# Side-chain substitutions at a nanobody interface with a TusA-related sulfurtransferase

The site on this TusA-related sulfurtransferase from Gammaproteobacteria posed a mixed chemical problem. Nonpolar and aromatic side chains on a short helix and several strands lay among charged groups, so a binder had to cover the former without leaving the latter buried and unpaired. All structures and binding outcomes described here were computed, not measured.

Target sequence: MFDEKSELQPDQCLDARGLACPLPLLRAKVALNGMQSGQLLYLVATDAGSQRDIARFAELAGHELLQAEEREGEFHYWLRKA

Starting nanobody sequence: QVQLVESGGALVQPGGSLRLSCAASGFTQKILLSRWYRQAPGKEREWVAGMMSPGGRTSYEDSVKGRFTISRDDARNTVYLQMNSLKPEDTAVYYCNVPTNPSYWGQGTQVTVSS

This is the structural model for those sequences.
Amino acid sequence: MFDEKSELQPDQCLDARGLACPLPLLRAKVALNGMQSGQLLYLVATDAGSQRDIARFAELAGHELLQAEEREGEFHYWLRKA
Amino acid sequence: QVQLVESGGALVQPGGSLRLSCAASGFTQKILLSRWYRQAPGKEREWVAGMMSPGGRTSYEDSVKGRFTISRDDARNTVYLQMNSLKPEDTAVYYCNVPTNPSYWGQGTQVTVSS
Repeated sequence: MFDEKSELQPDQCLDARGLACPLPLLRAKVALNGMQSGQLLYLVATDAGSQRDIARFAELAGHELLQAEEREGEFHYWLRKA
Repeated sequence: QVQLVESGGALVQPGGSLRLSCAASGFTQKILLSRWYRQAPGKEREWVAGMMSPGGRTSYEDSVKGRFTISRDDARNTVYLQMNSLKPEDTAVYYCNVPTNPSYWGQGTQVTVSS
């Protein structure tokens, strides 16, 4: 279960706001490549296309998309590296 | 030249209050998440509180809920920890943290709660 405490304990944060697709996804790939299995990435984006890009990427790459939220035009993602 | 500098640690009586500050400088990107950790002698460092800039979301370790409040002054690029109703078990070195790549830590500020 992913809870409020876990949301504030990522191993790395990535600010992808203002970036158009596919840049949020590409930046997330770069970040995850530098992380160890089991580590948590948090990122925030403003392009709505990131929703499909991030979800599909997590599924295809085997990363776990623990939570995705939309708040006030910002899209938030928590990914656990496979 | 990224720096995090904690201040405000002191000796206080049980039941007292303190406000810790963490001044951030040298960051080229907006800070998304600021956290406070503490480490008591002989123990592992433990998470105390966190604040996420987008949305202002905060969360706290169970033993400090209702007593500690994390806040931020964007104009000063400073994060605070208001600590009320202090107990001897709150005695520790308090560190602030920003989890970028690399993750940045302050050098810590000592809080001692003793009668």

Residues were numbered sequentially along each chain, not by an antibody scheme. Every substitution was made in the binder, and each mutant was compared with the template, the best design up to that point.

## The binder loops over the target strands

With M changed to L at position 52, in CDR2, predicted binding surpassed that of the starting design. Both side chains lay against target L8, Y42 and W78, and binder W47 now reached L8 too. The less flexible leucine may have fitted this hydrophobic patch at a lower cost in motion. This mutant became the template.

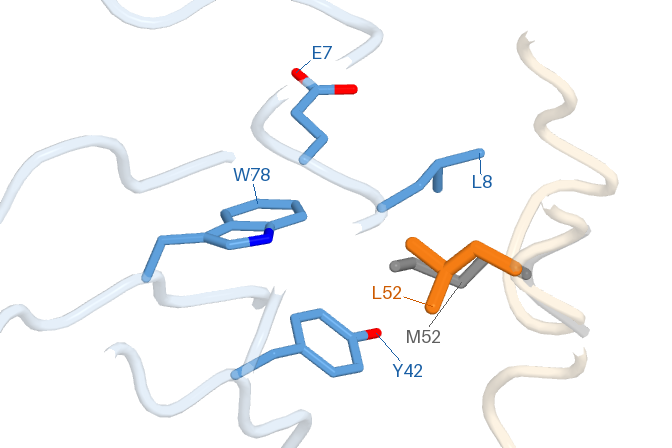
M to L at position 52 near target L8, Y42 and W78, with the old side chain gray, the new one orange and target residues blue. Dashes in these pictures mark polar contacts in a single prediction; the discussion ignores those that don't recur across predictions.

The next mutant combined L to M at position 32, in CDR1, with P to I at position 99, in CDR3, and its predicted affinity was far lower. M32 kept target C13, L14, D15 and Y42 but lost V44. I99 rested against target C13, without the backbone hydrogen bond that proline had made to it. Neither substitution could be blamed alone, and the template was kept.

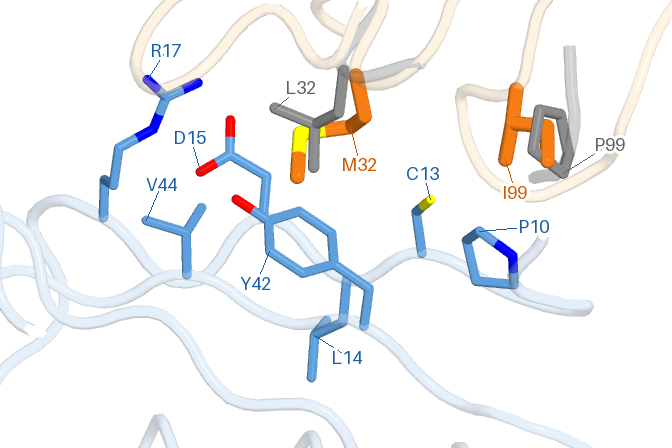
L to M at position 32 and P to I at position 99, with target C13, L14, D15, Y42 and V44.

According to the model, P to V at position 54 together with R to I at position 57, both in CDR2, greatly diminished binding. Valine leaned on target H76, which proline had only grazed, but isoleucine could not replace the salt bridges from R57 to target E7 and E69. Lost charge pairing was a plausible cause, though it was not isolated. Both were discarded.

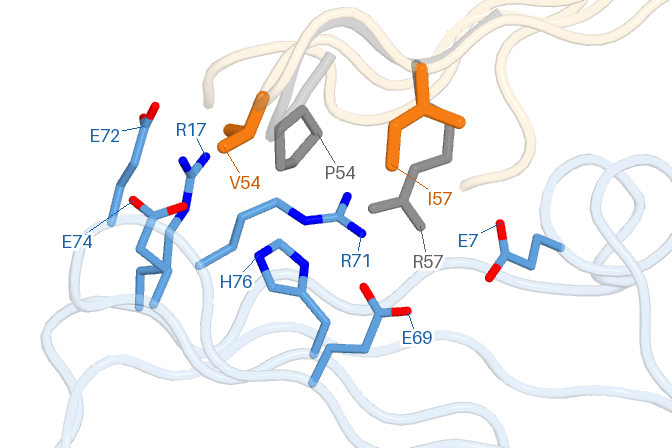
P to V at position 54 and R to I at position 57, with target E7, E69, R71 and H76.

Combining L to M at position 32, G to F at position 55 and P to I at position 99 yielded a binder predicted to grip more firmly. Glycine had scarcely reached target R71, whereas F55 hydrogen-bonded to it through the backbone and spread against target E7, E69, R71, H76 and W78. Only F55 distinguished this mutant from the earlier, much weaker pair, so it accounted for the reversal, probably by covering a vacant, partly aromatic surface. All three substitutions entered the template.

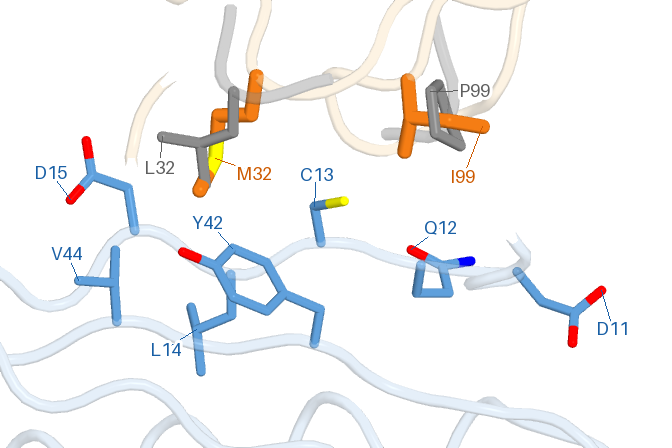
L to M at position 32 and P to I at position 99, with target D11, Q12, C13, D15 and Y42.

## CDR3 and CDR1 along the target's C13 strand

For this binder, T to S at position 100 was neutral in the prediction. Neither residue made steady contact with the target, so the missing methyl group presumably mattered little. The template was unchanged.

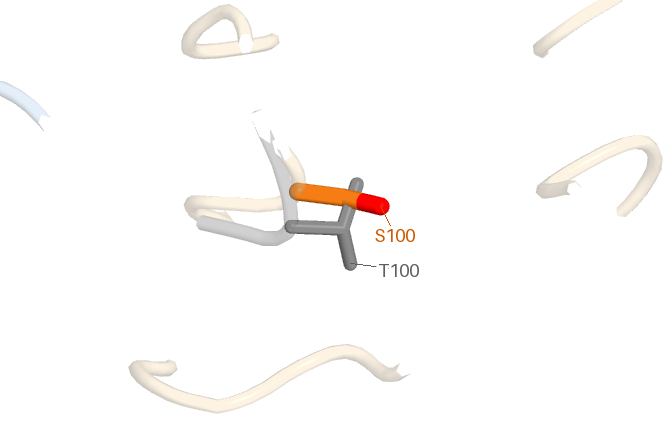
T to S at position 100, with no target residue close enough to be drawn.

On the next prediction, returning M to L at position 32 made binding far weaker. Leucine regained target V44 but lost C13 and L14, while binder P54 came away from target R17 and Y42. With F55 and I99 present, the unbranched methionine apparently followed the strand better, although leucine had reached those same strand residues in the starting design. M32 was retained.

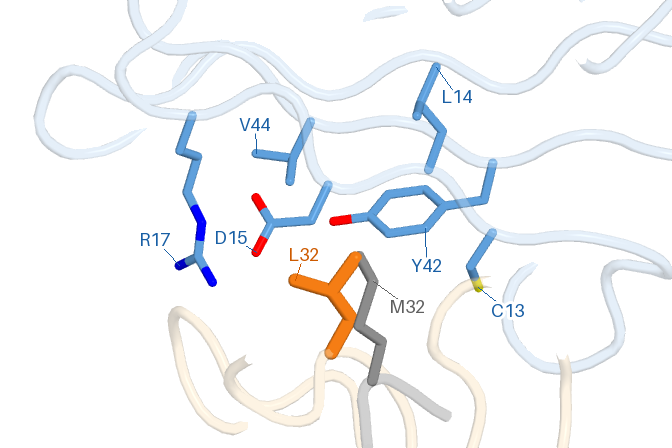
M to L at position 32, with target C13, L14, D15, Y42 and V44.

With T to S at position 100 and P to R at position 102, computed binding exceeded that of the template. The old residues had made no steady contact, and the new ones only brushed target C13 and Q12, respectively. Elsewhere, binder I99 gained target D11 and binder P54 gained target V44. Since S100 alone had been neutral, the gain seemed to require the change at 102, perhaps because removing proline let CDR3 settle. Both were carried forward.

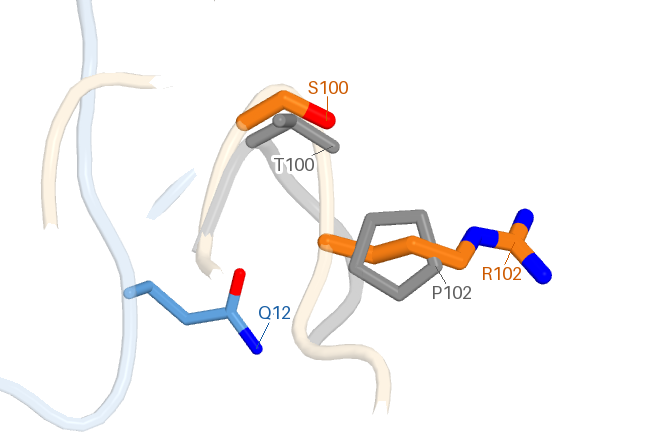
T to S at position 100 and P to R at position 102, with target Q12.

## The target helix and the Q12 edge

After S to E at position 59, in CDR2, affinity appeared far lower in the model. Serine had sat against target E4 and L8. Glutamate instead hydrogen-bonded to the backbone of target M1 and F2, close to the like charge of D3. The binder shifted, and its L33 and R35 both lost target L8. A larger, negative side chain probably fitted poorly beside this acidic segment, and S59 was kept.

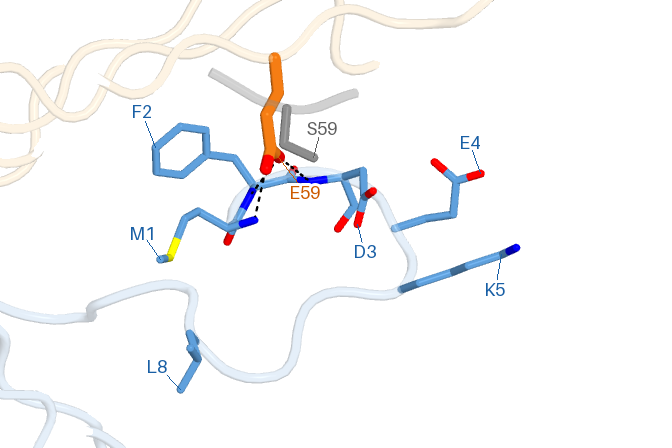
S to E at position 59, with target M1, F2, D3, E4 and L8.

The model suggested that R to T at position 102 had little effect on binding. Threonine sat more closely against target Q12, and binder N101 gained a backbone hydrogen bond with target C13, without net benefit. The positive charge thus seemed dispensable, though R102 stayed in the template.

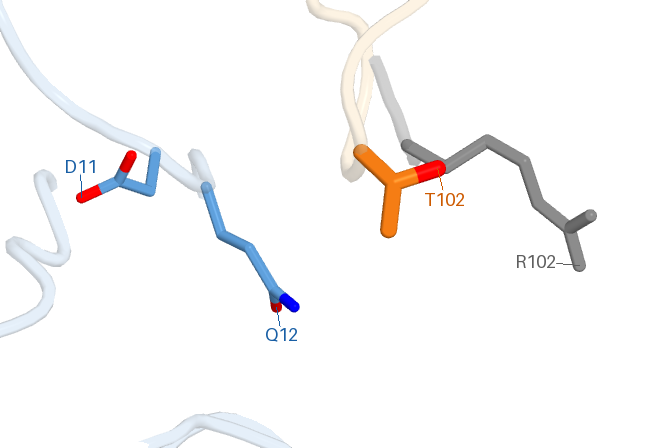
R to T at position 102, with target D11 and Q12.

## CDR2 and CDR1 around target Y42

P to I at position 54 produced a binder expected to hold far less firmly. Proline had nestled against target R17, Y42 and V44, but the mutant could not be placed reliably, so its contacts offered no explanation. Proline may have supplied both a compact shape and a constrained turn, and it was retained.

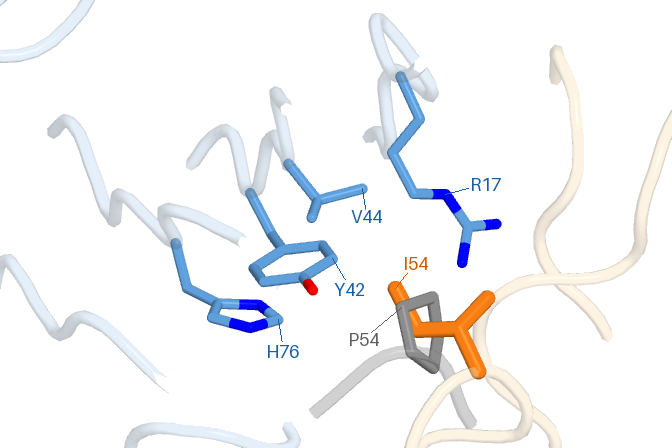
P to I at position 54, with the mutant laid onto the earlier design's pose beside target R17, Y42 and V44.

L to I at position 52 hindered predicted binding. In this template leucine touched target Y42 and W78, whereas isoleucine touched L8 and Y42. Branching nearer the backbone probably drew the side chain away from the tryptophan. Leucine, which remained, had now outperformed two similarly sized hydrophobic residues, pointing to shape as the deciding property.

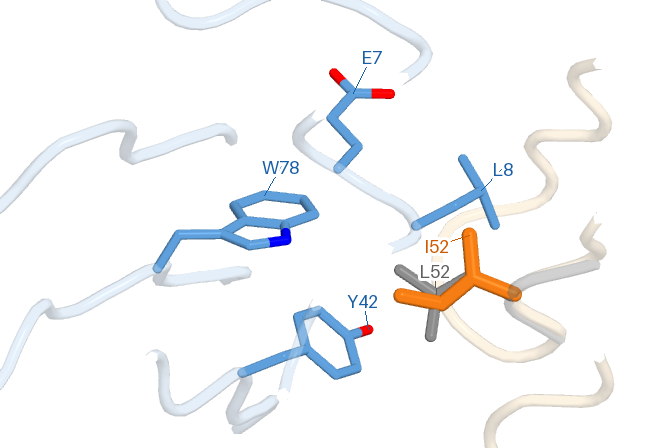
L to I at position 52, with target L8, Y42 and W78.

Together, K to P at position 30, M to L at position 32 and F to G at position 55 made modelled binding far weaker. No dependable complex emerged, and the mutant was dropped. K30 had made no steady contact, but M32 had lined the target's C13 strand and F55 had covered target H76 and W78. Replacing those two could have sufficed, so the effect of P30 remained unknown.

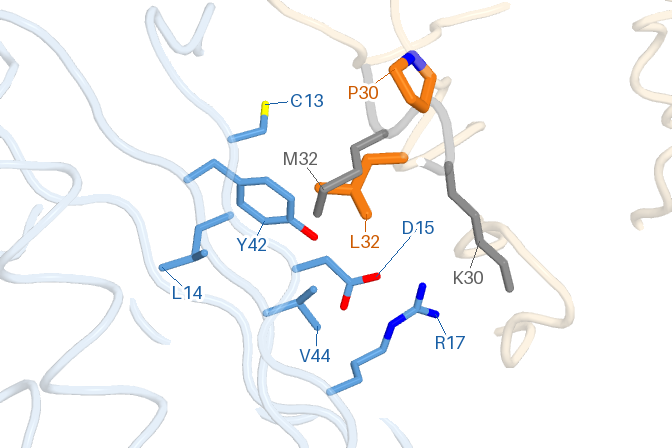
K to P at position 30 and M to L at position 32, with target C13, L14, D15 and Y42.

With P changed to K at position 54, predicted binding trailed far behind that of the template. Lysine left proline's site on target R17, Y42 and V44, lay along R71, E74 and H76, and formed salt bridges with E72 and E74. Meanwhile, binder M32 and L33 both lost target C13. The new charge pairs apparently did not repay the disturbed packing, and P54 stayed.

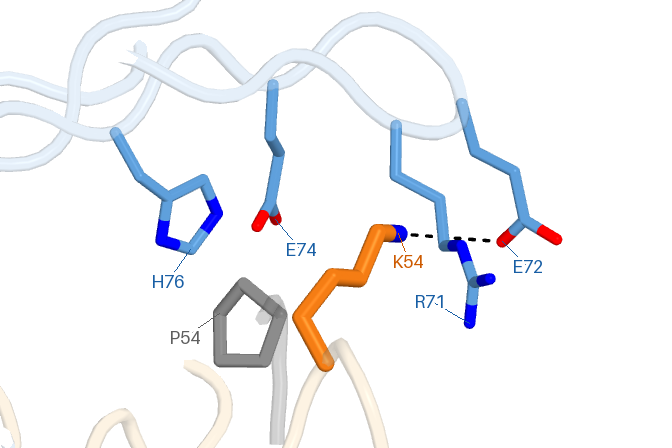
P to K at position 54, with the old binder laid onto the new pose beside target R71, E72, E74 and H76.

For M to I at position 32 combined with F to G at position 55, computed affinity was far lower. The binder's placement was too uncertain to assign new contacts. Removing the ring that had covered target H76 and W78 was a likely contributor, but the role of I32 could not be separated. The template stood.

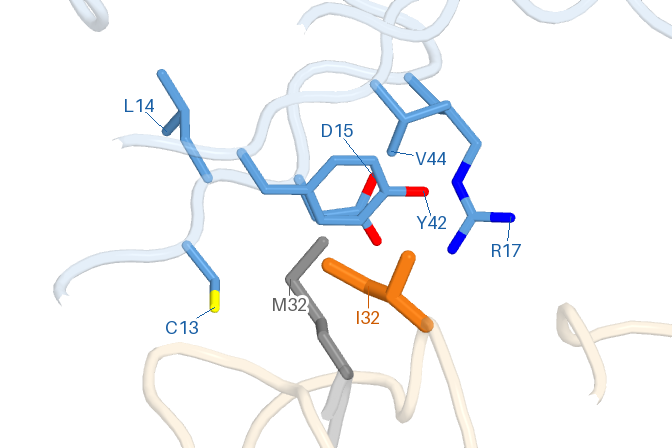
M to I at position 32, with target C13, L14, D15 and Y42.

By the model's account, M to I at position 32, L to M at position 52 and R to P at position 102 together greatly reduced binding. The binder shifted: I32 lacked methionine's contact with target L14, and M52 exchanged target W78 for F2. P102, like arginine, only skimmed target Q12. The substitutions at 52 and 102 both undid earlier changes associated with gains, but no single cause was established and none of the three was kept.

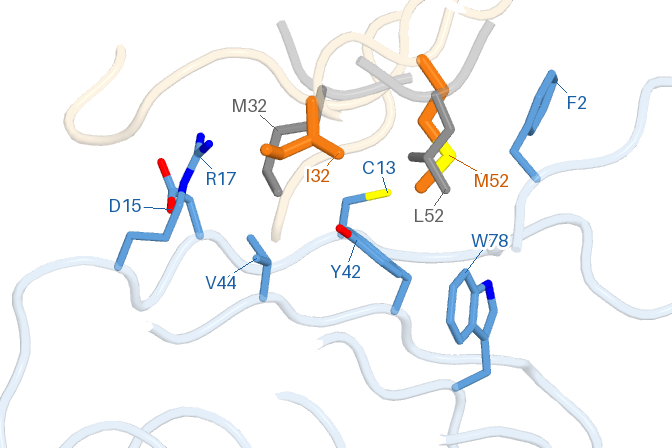
M to I at position 32 and L to M at position 52, with target F2, C13, D15, Y42 and W78.

## Side chains facing target L8

L to V at position 33, in CDR1, gave a binder with a far looser predicted grip. Valine kept target P10 and C13 but missed L8, and binder R35 lost its hydrogen bond to the backbone of target P10. The shorter side chain seemingly could not span the gap from helix to strand, so L33 was retained.

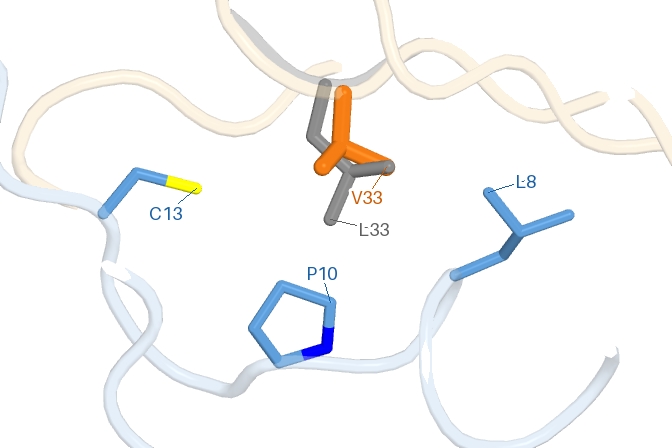
L to V at position 33, with target L8, P10 and C13.

R to F at position 57 severely hindered binding in the model. Arginine had lain against target E4 and L8 and formed salt bridges with E4 and E7, despite the nearby positive charge of target R71. No reliable complex was obtained with phenylalanine. As with the earlier mutant containing I57, the result was consistent with a need for positive charge beside the acidic helix, and R57 was kept.

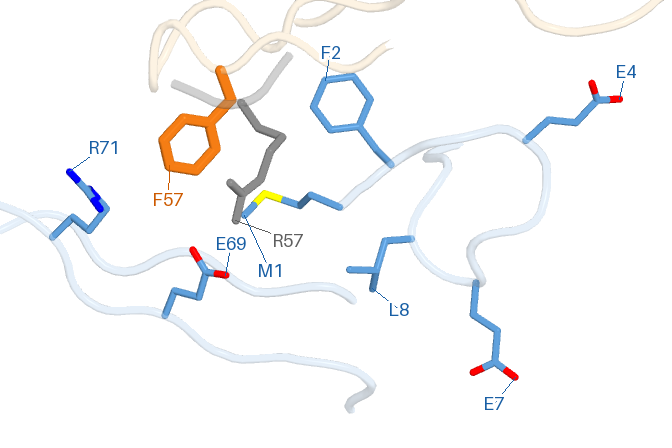
R to F at position 57, with target E4, E7, L8, E69 and R71.

## The interface as a whole

The best design carried M32, L52, F55, I99, S100 and R102 in place of the starting residues. It was predicted to bind far better than the starting nanobody, with a confidently modelled interface.

Final sequence: QVQLVESGGALVQPGGSLRLSCAASGFTQKIMLSRWYRQAPGKEREWVAGMLSPFGRTSYEDSVKGRFTISRDDARNTVYLQMNSLKPEDTAVYYCNVISNRSYWGQGTQVTVSS

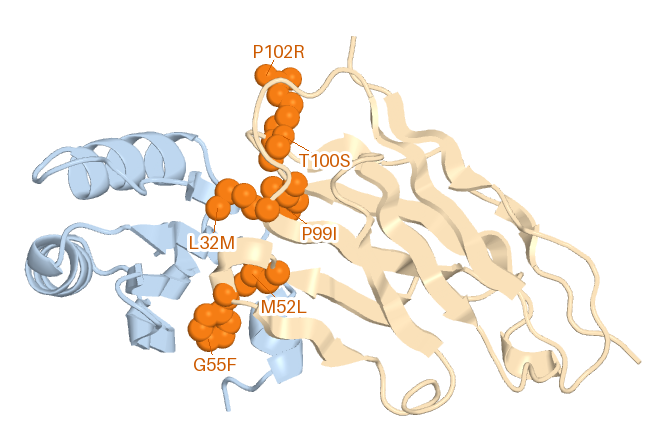
The whole final complex, with the target pale blue, the binder pale orange and side chains that differ from the start as orange spheres.

The predictions favored closely fitted nonpolar side chains on the binder: leucine at 52 against target Y42 and W78, proline at 54 against target R17, Y42 and V44, and phenylalanine at 55 over target R71, H76 and W78. Position 33 needed leucine's reach to join target L8 and C13. Methionine at 32 was preferred along the C13 strand once F55 and I99 were present, while I99 itself was never tested alone.

At the target helix, the predictions favored arginine at 57 for E4 and E7, and a small neutral residue at 59. Binder R35, which hydrogen-bonded to the backbone of target L8 and P10, and W47 and D62, which met target K5, contributed contacts but were not varied. Position 100 accepted serine or threonine, and 102 accepted arginine or threonine, apparently in preference to proline.

The changes to avoid, on these predictions, were a shorter side chain at 33, isoleucine at 52, a larger or charged residue at 54, glycine at 55, a hydrophobic replacement at 57 and glutamate at 59.